A study guide to one nanobody interface

The site to be covered here is a chemical patchwork. Acidic and basic side chains sit close together, with small greasy patches and exposed loop backbone between them. A binder has to answer each charge with its opposite, fill the greasy spots, and satisfy the backbone, all with a few loops.

The target is a bacterial response regulator, a protein of the kind that relays signals when phosphorylated. The binder is a nanobody, which reaches its target mainly through three loops, CDR1, CDR2 and CDR3. No laboratory measurements lie behind what follows: structures and binding outcomes alike are computed. Numbering is sequential along each chain.

Target sequence: MAPKVLIVEDTPLNMELAKDILEVAGFEVLAAVDAAQCFAILADHRPDLILMDVQLPGKDGLQITRELRANPETQDLTIVAMTAYAMVEDERRIKEAGCDGYLTKPIQTRMLAKQVASLLNRKREGASRVPEQDGRAS

Starting nanobody: EVQLVESGGGLVQAGESLRLSCAASGSLSDVLRIGWYRQPPGKQREGVAAIMSSGSTNYAESVKGRFAISKANAKNTVYLQMNSLRPEDTAVYYCKVNLWESAYWGQGTQVTVSS

Here is the predicted structure of the unmutated complex.
């Protein structure tokens, strides 16, 4: 089962670059260019991780994140911001919106797949430590 | 690292109430959200209720009006008040805490609702 990543990005070059890198690395990729496409995809799919561009025209990525967190069907999705800005105030806004982490733009082509895999593993590792109290049955 | 311990589960009859507790052992200063989840027998784990760092709450449709999530900040404890219990609420209940770049689960507490 390939890990599934939803990329929300309005810039075609950034989208195609991220998509190409992740697909070569063995991820299944879903692509949305705006909030409407993002919500439409989530109606039919459950990604393991969302790469959410913060700076989208119209409804920005932090607002999309807040809406996803307010919806019980999507509130537990792993959401990782993509941002051109990594100042302390930007990190605070990303956390307050409910993101689980962030990646900086421009996309580092050598590192993207490793960064995504690391974020997936850290979320899964933390999530599985205690529910495996009954792991003696597995 | 945060350790979570659920308590308050047990066997009850339909229509009765239980209050689950989730006590955290570590600092929750960076907590993004806290939730209750359940795994019914032979089914996948599902979300039940969540409380955000803002204080906003959400609930699965199947429990709205019957369950209430709350927290006691001074005790690093989150509660799930479960009223009007039904046999389909039978499950292992887990709490989960989401932090920056990590998440932690409790070990679970069994709730069994007999008809």
């Amino acid at each position: 089962m390939a890990p599934k990543v939803l990329i929300v990005e309005d810039t075609p070059l950034n989208m195609e670059l991220a998509k190409d890198i992740l697909e070569v690395a063995g991820f299944e990729v879903l692509a949305a260019v705006d909030a409407a496409q993002c919500f439409a995809i989530l109606a039919d799919h459950r990604p393991d991780l969302i790469l959410m561009d913060v700076q989208l025209p119209g409804k920005d990525g932090l607002q999309i994140t807040r809406e996803l967190r307010a919806n019980p069907e999507t509130q537990d999705l792993t959401i990782v911001a993509m941002t051109a800005y990594a100042m302390v105030e930007d990190e605070r806004r990303i956390k307050e919106a409910g993101c689980d982490g962030y990646l900086t733009k421009p996309i580092q082509t050598r590192m993207l797949a490793k960064q995504v895999a690391s974020l997936l593993n850290r979320k899964r590792e933390g999530a599985s430590r205690v529910p495996e109290q009954d792991g003696r049955a597995s | 690292e945060v350790q979570l311990v659920e308590s308050g589960g047990g066997l009850v009859q339909a229509g009765e109430s239980l209050r689950l507790s989730c006590a955290a052992s570590g600092s929750l200063s960076d907590v993004l959200r806290i939730g209750w989840y359940r795994q019914p027998p032979g089914k996948q784990r599902e979300g039940v209720a969540a409380i955000m760092s803002s204080g906003s709450t959400n609930y699965a449709e199947s429990v709205k009006g019957r369950f209430a999530i709350s927290k006691a900040n001074a005790k690093n404890t989150v509660y799930l008040q479960m009223n009007s219990l039904r046999p389909e609420d039978t499950a292992v209940y887990y709490c989960k805490v989401n932090l920056w770049e990590s998440a932690y689960w409790g070990q679970g507490t069994q709730v069994t609702v007999s008809s």

In the starting model, the binder's R33 (CDR1) forms a salt bridge with the target's D100, and its K96 (CDR3) forms one with the target's D76. The binder's W100 (CDR3) lies across the target's I94, K95, D100, G101 and Y102. This design is the first running best.

Problem: The edit is R33→L, in CDR1. The old arginine pairs with the target's D100, hydrogen-bonds to the backbone of its Q75 and G98, and lies against its R69, with like charges near R69 and K123. Is the R33→L variant going to bind the target worse?

Solution: Yes, far worse, by prediction. The mutant gets no reliable pose, so its new contacts can't be read. Leucine has no charge to offer D100, which probably matters here. The running best stands.

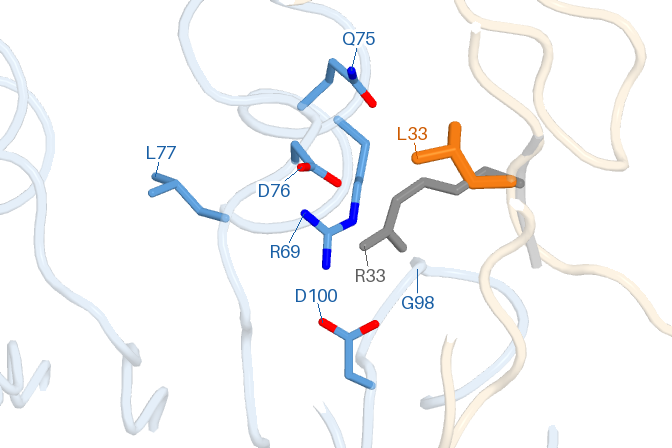
Close-up of R33→L laid onto the earlier design's pose, old side chain gray, new one orange, and target residues, including R69, Q75, G98 and D100, blue. The close-ups each come from a single predicted structure, whose polar contacts are dashed; the description keeps to bonds found in a majority of the models.

Problem: Three CDR3 edits come together: W100→M, S102→Q and A103→Q. W100 covers the target's I94, K95, D100, G101 and Y102, while the backbones of S102 and A103 hydrogen-bond to the target's K123 and A127. Could this mutant boost the binder's affinity for the target?

Solution: No, it is predicted to bind worse. The model is too uncertain to show what replaces the old contacts. Methionine lacks tryptophan's broad aromatic surface, a possible factor, but the three edits can't be separated. The running best is unchanged.

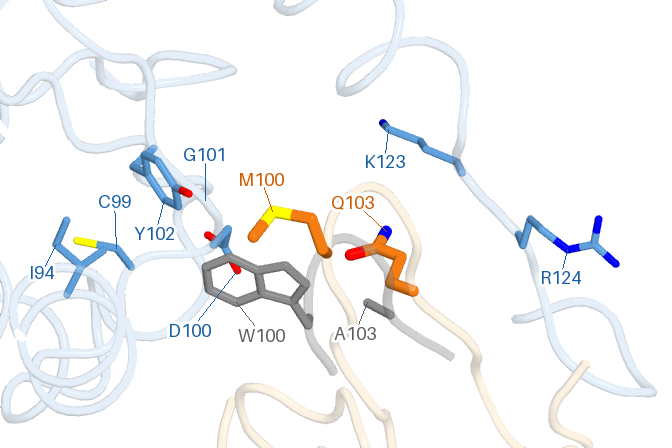
Close-up of W100→M and A103→Q, with target residues including I94, D100, Y102 and K123.

Problem: Another CDR3 mutant combines W100→F, E101→G and S102→A. Besides the W100 and S102 contacts already described, E101 pairs backbone to backbone with the target's D100 and rests on its L119. Does the trio improve binding, or is it a liability?

Solution: It's a liability: predicted binding is worse. Again no trustworthy pose emerges. Phenylalanine is aromatic but smaller than tryptophan, and glycine has no side chain to set against L119, so lost surface may contribute. Blame can't be assigned to one edit, and the running best holds.

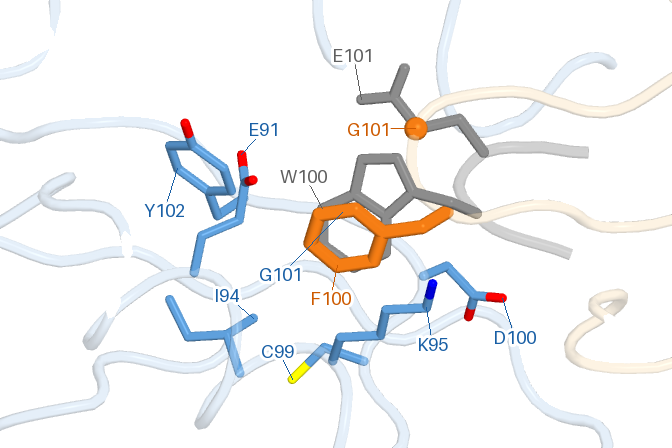
Close-up of W100→F and E101→G, with target residues including I94, K95, D100 and Y102.

Problem: The edit is L99→E, in CDR3, where the old leucine only grazes the target's K123. Is the L99→E variant going to bind the target worse?

Solution: No, about equally, as modelled. E99 gains a backbone hydrogen bond to K123, and the binder's D30 forms a salt bridge with the target's K95. These gains don't translate into a better prediction, and the contacts don't say why. The edit is not carried forward.

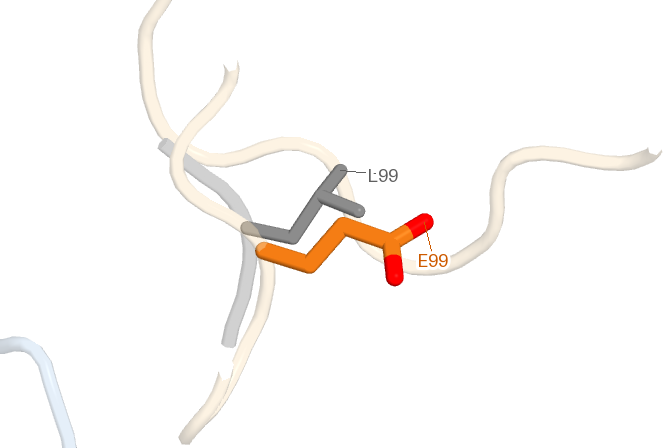
Close-up of L99→E, where no target residue is close enough to be drawn.

Problem: The edit is E101→Y, in CDR3. The glutamate pairs through its backbone with the target's D100 and rests on L119. Could E101→Y boost the binder's affinity?

Solution: Yes, it is predicted to bind better. Y101 keeps both contacts, adds packing on the target's G101, and its side chain hydrogen-bonds to the backbone of the target's Y102. Some packing by the binder's Y94 and W100 is lost. Tyrosine offers an aromatic ring and a polar hydroxyl, which plausibly suit this mixed surface. This mutant becomes the running best.

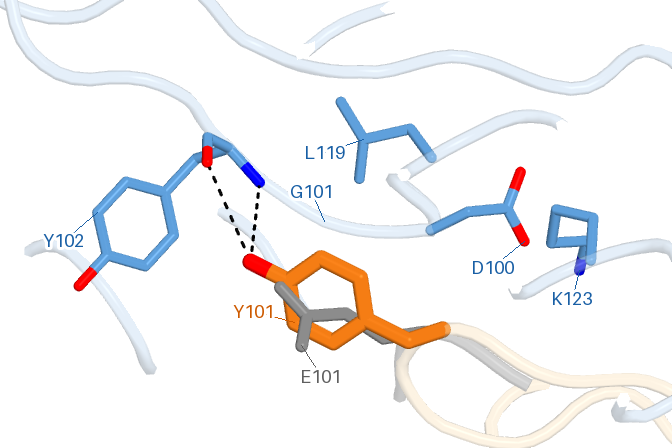
Close-up of E101→Y, with the target's D100, G101, Y102, L119 and K123.

Problem: Two CDR3 edits are paired, N98→Y and S102→A. N98 lightly touches the target's D100 and K123, and S102 does the same at R122 and G126. Does the pair improve binding, or is it a liability?

Solution: It improves predicted binding. Y98 now hydrogen-bonds to the target's D76, A102 still grazes R122, and W100 regains I94. In exchange, the binder's Y37 gives up hydrogen bonds to Q75 and D76. A polar hydroxyl near an acid is a sensible match, though the credit can't be divided between the edits. Both are carried forward.

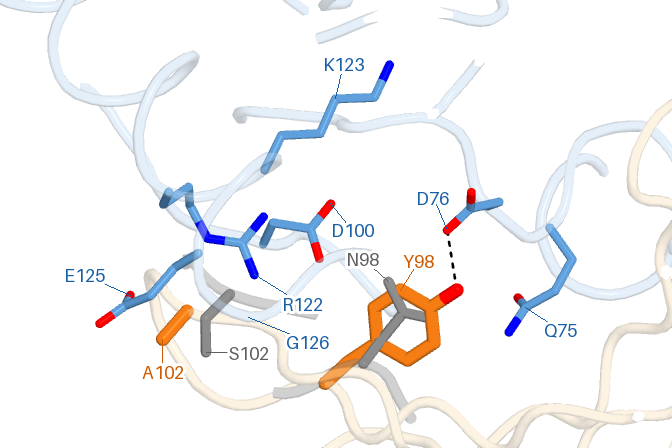
Close-up of N98→Y and S102→A, with target residues including Q75, D76, D100 and R122.

Problem: Two CDR2 edits are N58→F and Y59→M. The N58 side chain hydrogen-bonds to the backbone of the target's R69 and packs on A70 and P72; Y59 only brushes P72. Is this variant going to bind the target worse?

Solution: No, about equally, by prediction. F58 keeps A70 but loses the hydrogen bond and P72, and M59 has no steady contact. Greasy surface may offset the lost polar contact. The running best stays.

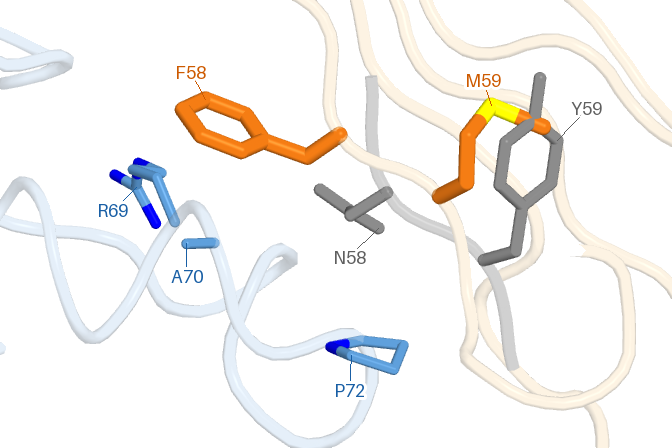
Close-up of N58→F and Y59→M, with the target's R69, A70 and P72.

Problem: This mutant joins M52→F in CDR2 with Y98→N in CDR3. M52 packs on the target's R69, and Y98 hydrogen-bonds to D76. Could the pair boost affinity?

Solution: No, it is predicted to bind far worse. F52 still packs on R69, but N98 loses D76 and merely grazes D100, while the binder's R33 loses its hydrogen bond to the Q75 backbone. The lost polar contacts may explain the drop, though the edits aren't separated. Neither is kept.

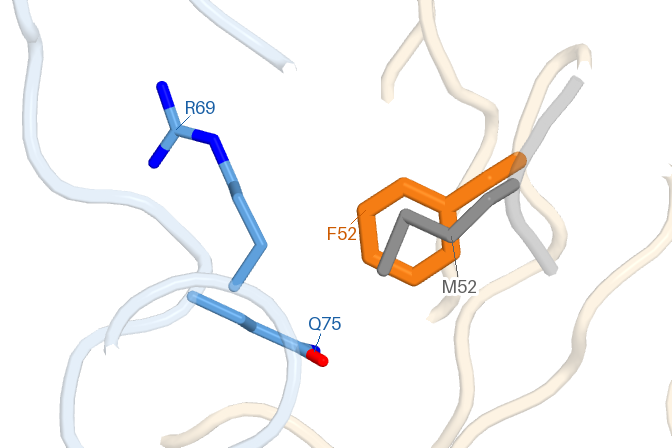
Close-up of M52→F, with the target's R69 and Q75.

Problem: The edit is Y101→E, in CDR3. In the running best, Y101 pairs by backbone with the target's D100 and R122, packs on G101, L119 and R122, and hydrogen-bonds through its side chain to the Y102 backbone. Does the edit improve binding, or is it a liability?

Solution: It's a liability, with predicted binding far worse. Only the packing on R122 survives. Glutamate is charged and has no ring, so it probably cannot replace tyrosine's surface. Y101 stays.

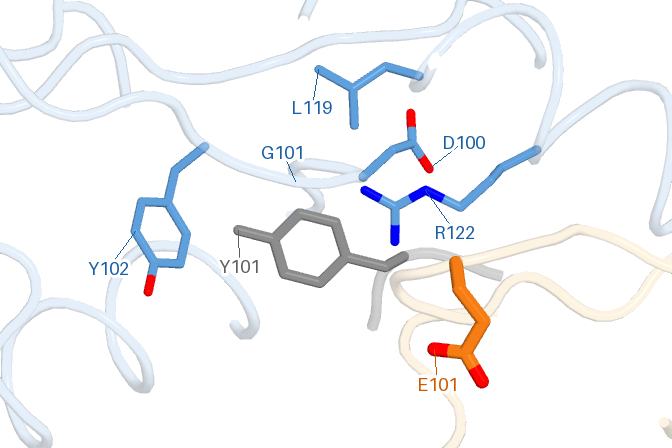
Close-up of Y101→E, with the target's D100, G101, Y102, L119 and R122.

Problem: Three edits come together: L32→Q in CDR1, and S53→K and N58→F in CDR2. L32 packs on the target's K95, S53 has no steady contact, and N58 holds the R69 backbone, A70 and P72. Is this variant going to bind the target worse?

Solution: No, better, by prediction. Yet Q32 only grazes K95, K53 still touches nothing steadily, and F58 keeps just A70. The listed contacts don't explain the gain, and no single edit can claim it. All three join the running best.

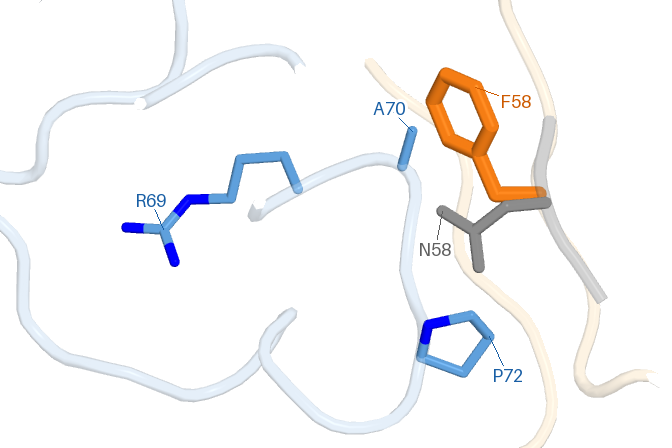
Close-up of N58→F, with the target's R69, A70 and P72.

Problem: In CDR2, A50→L is paired with Y59→N. A50 barely meets the target's Q75, and Y59 barely meets P72. Could this mutant boost affinity?

Solution: No, it is predicted to bind far worse. L50 actually gains packing on R69 and Q75, A49 adds a backbone hydrogen bond to Q75, and N59 still brushes P72. The contacts don't account for the loss; leucine's extra bulk in place of alanine may strain the fit. The running best is unchanged.

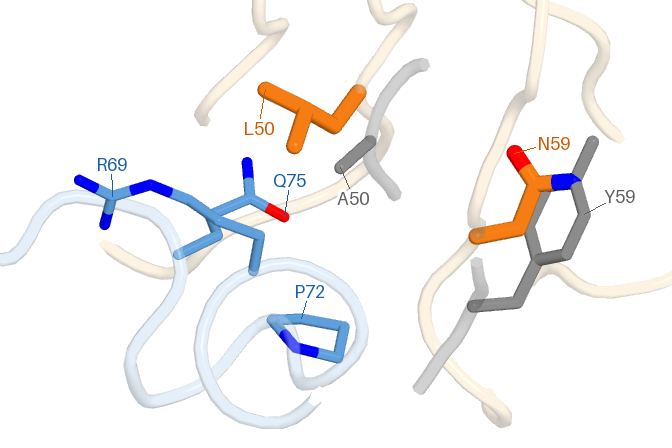
Close-up of A50→L and Y59→N, with the target's R69, P72 and Q75.

Problem: Two CDR3 edits are Y101→G and A102→P. Y101 holds the target's D100, G101, L119 and the Y102 backbone, while A102 grazes R122. Does the pair improve binding, or is it a liability?

Solution: It's a liability: predicted binding is worse. The pose shifts, G101 of the binder keeps only a backbone hydrogen bond to K123, P102 grazes R122 and K123, and W100 loses E91 and I94. Glycine leaves tyrosine's place empty, a likely part of the cause, though proline may share it. Neither edit is kept.

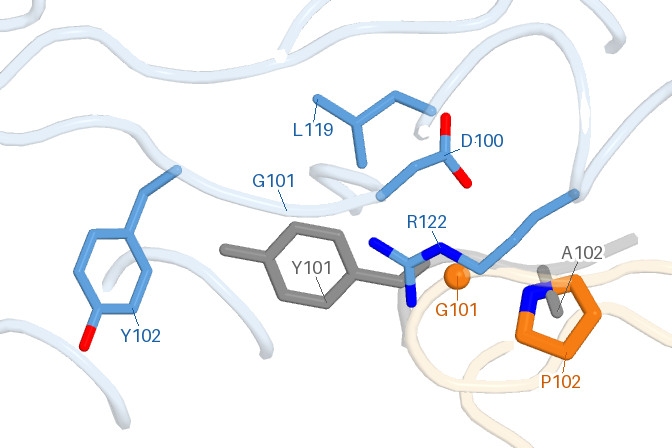
Close-up of Y101→G and A102→P, with target residues including D100, Y102, L119 and R122.

Problem: The edit is Y101→F, which removes only the hydroxyl from the CDR3 tyrosine that holds the target's D100, G101, L119 and Y102 backbone. Is the Y101→F variant going to bind the target worse?

Solution: Yes, worse, by prediction. F101 keeps the D100 pairing and the packing on G101 and L119, but loses the hydrogen bond to the Y102 backbone. New packing by the binder's R45 and W105 on the target's Q133 and V130 doesn't compensate. The hydroxyl therefore seems to matter, and Y101 remains.

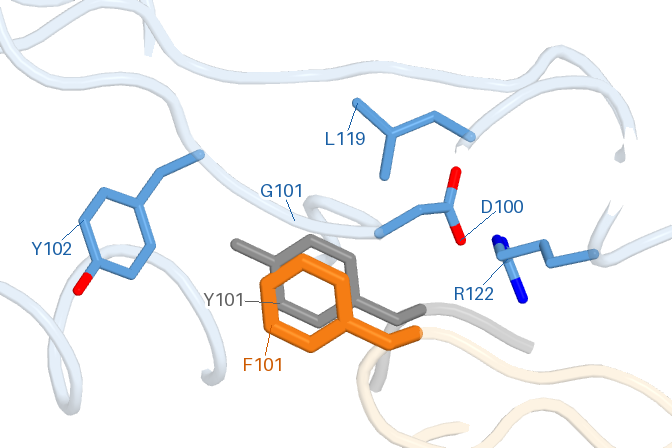
Close-up of Y101→F, with the target's D100, G101, Y102, L119 and R122.

Problem: Two CDR3 tyrosines change at once, Y98→N and Y101→E. Y98 hydrogen-bonds to the target's D76; Y101 has the contacts just described. Could this mutant boost affinity?

Solution: No, predicted binding is again far worse. No dependable pose is found to show the new contacts. Losing two aromatic rings with their hydroxyls is a reasonable suspect, but the pair can't be split. The running best stands.

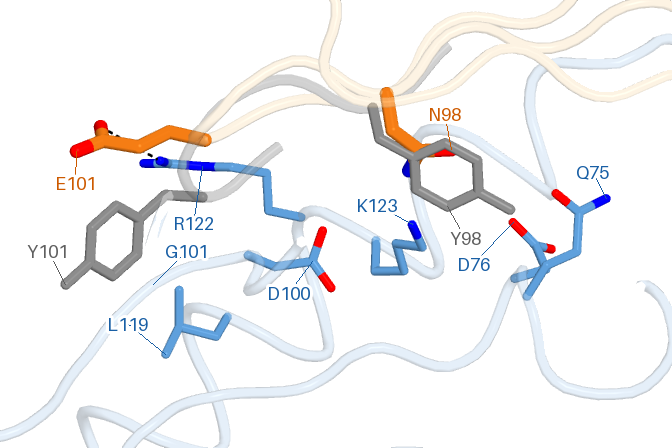
Close-up of Y98→N and Y101→E, with target residues including D76, D100, L119 and R122.

Problem: The edit is R33→H, in CDR1. R33 still bridges to the target's D100, hydrogen-bonds to the Q75 and G98 backbones, and packs on R69. Does the edit improve binding, or is it a liability?

Solution: It's a liability, with predicted binding far worse. The pose is too uncertain to read. Histidine is shorter than arginine and often uncharged, so it is probably a poor partner for D100. R33 stays.

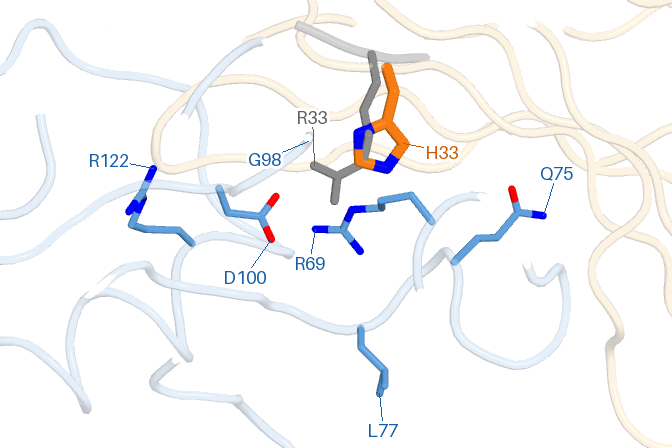
Close-up of R33→H, with target residues including R69, Q75, G98 and D100.

The running best is now the overall best. It carries L32→Q, S53→K, N58→F, N98→Y, E101→Y and S102→A, and is predicted to bind far better than the start, in a model of moderate confidence.

Final nanobody: EVQLVESGGGLVQAGESLRLSCAASGSLSDVQRIGWYRQPPGKQREGVAAIMKSGSTFYAESVKGRFAISKANAKNTVYLQMNSLRPEDTAVYYCKVYLWYAAYWGQGTQVTVSS

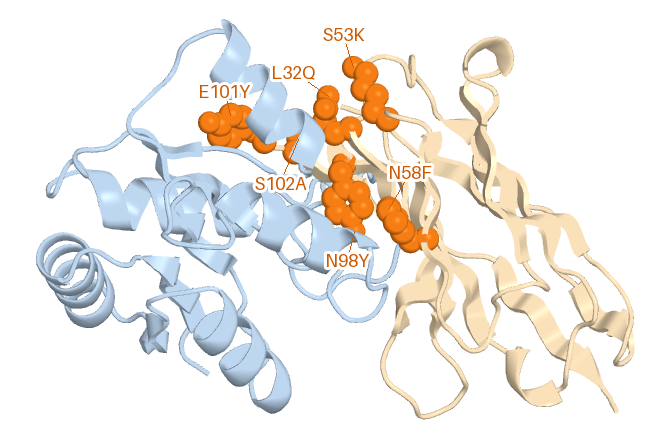
The whole final complex, target pale blue and binder pale orange, with the side chains that differ from the start as orange spheres.

What does this target want from a binder? The predictions favor a long, positive side chain at binder position 33, facing the target's D100; leucine and histidine both fare far worse there. At 101 they favor tyrosine, with both ring and hydroxyl: phenylalanine alone is predicted to be worse, and glutamate alone far worse. Glycine also appears only in worse mutants, but always with other edits.

Tyrosine at 98 looks useful beside the target's D76, and a broad tryptophan at 100 looks worth keeping, though neither was tested alone. K96 forms a salt bridge with D76 in both the starting and final models, but was never edited. Position 58 accepts phenylalanine in one neutral and one better combination, and 99 tolerates a change to glutamate. The predictions advise against stripping the charge from 33 or putting an acid at 101, and suggest caution about added bulk at 50, where the evidence comes from a paired edit. More contacts do not guarantee a better prediction.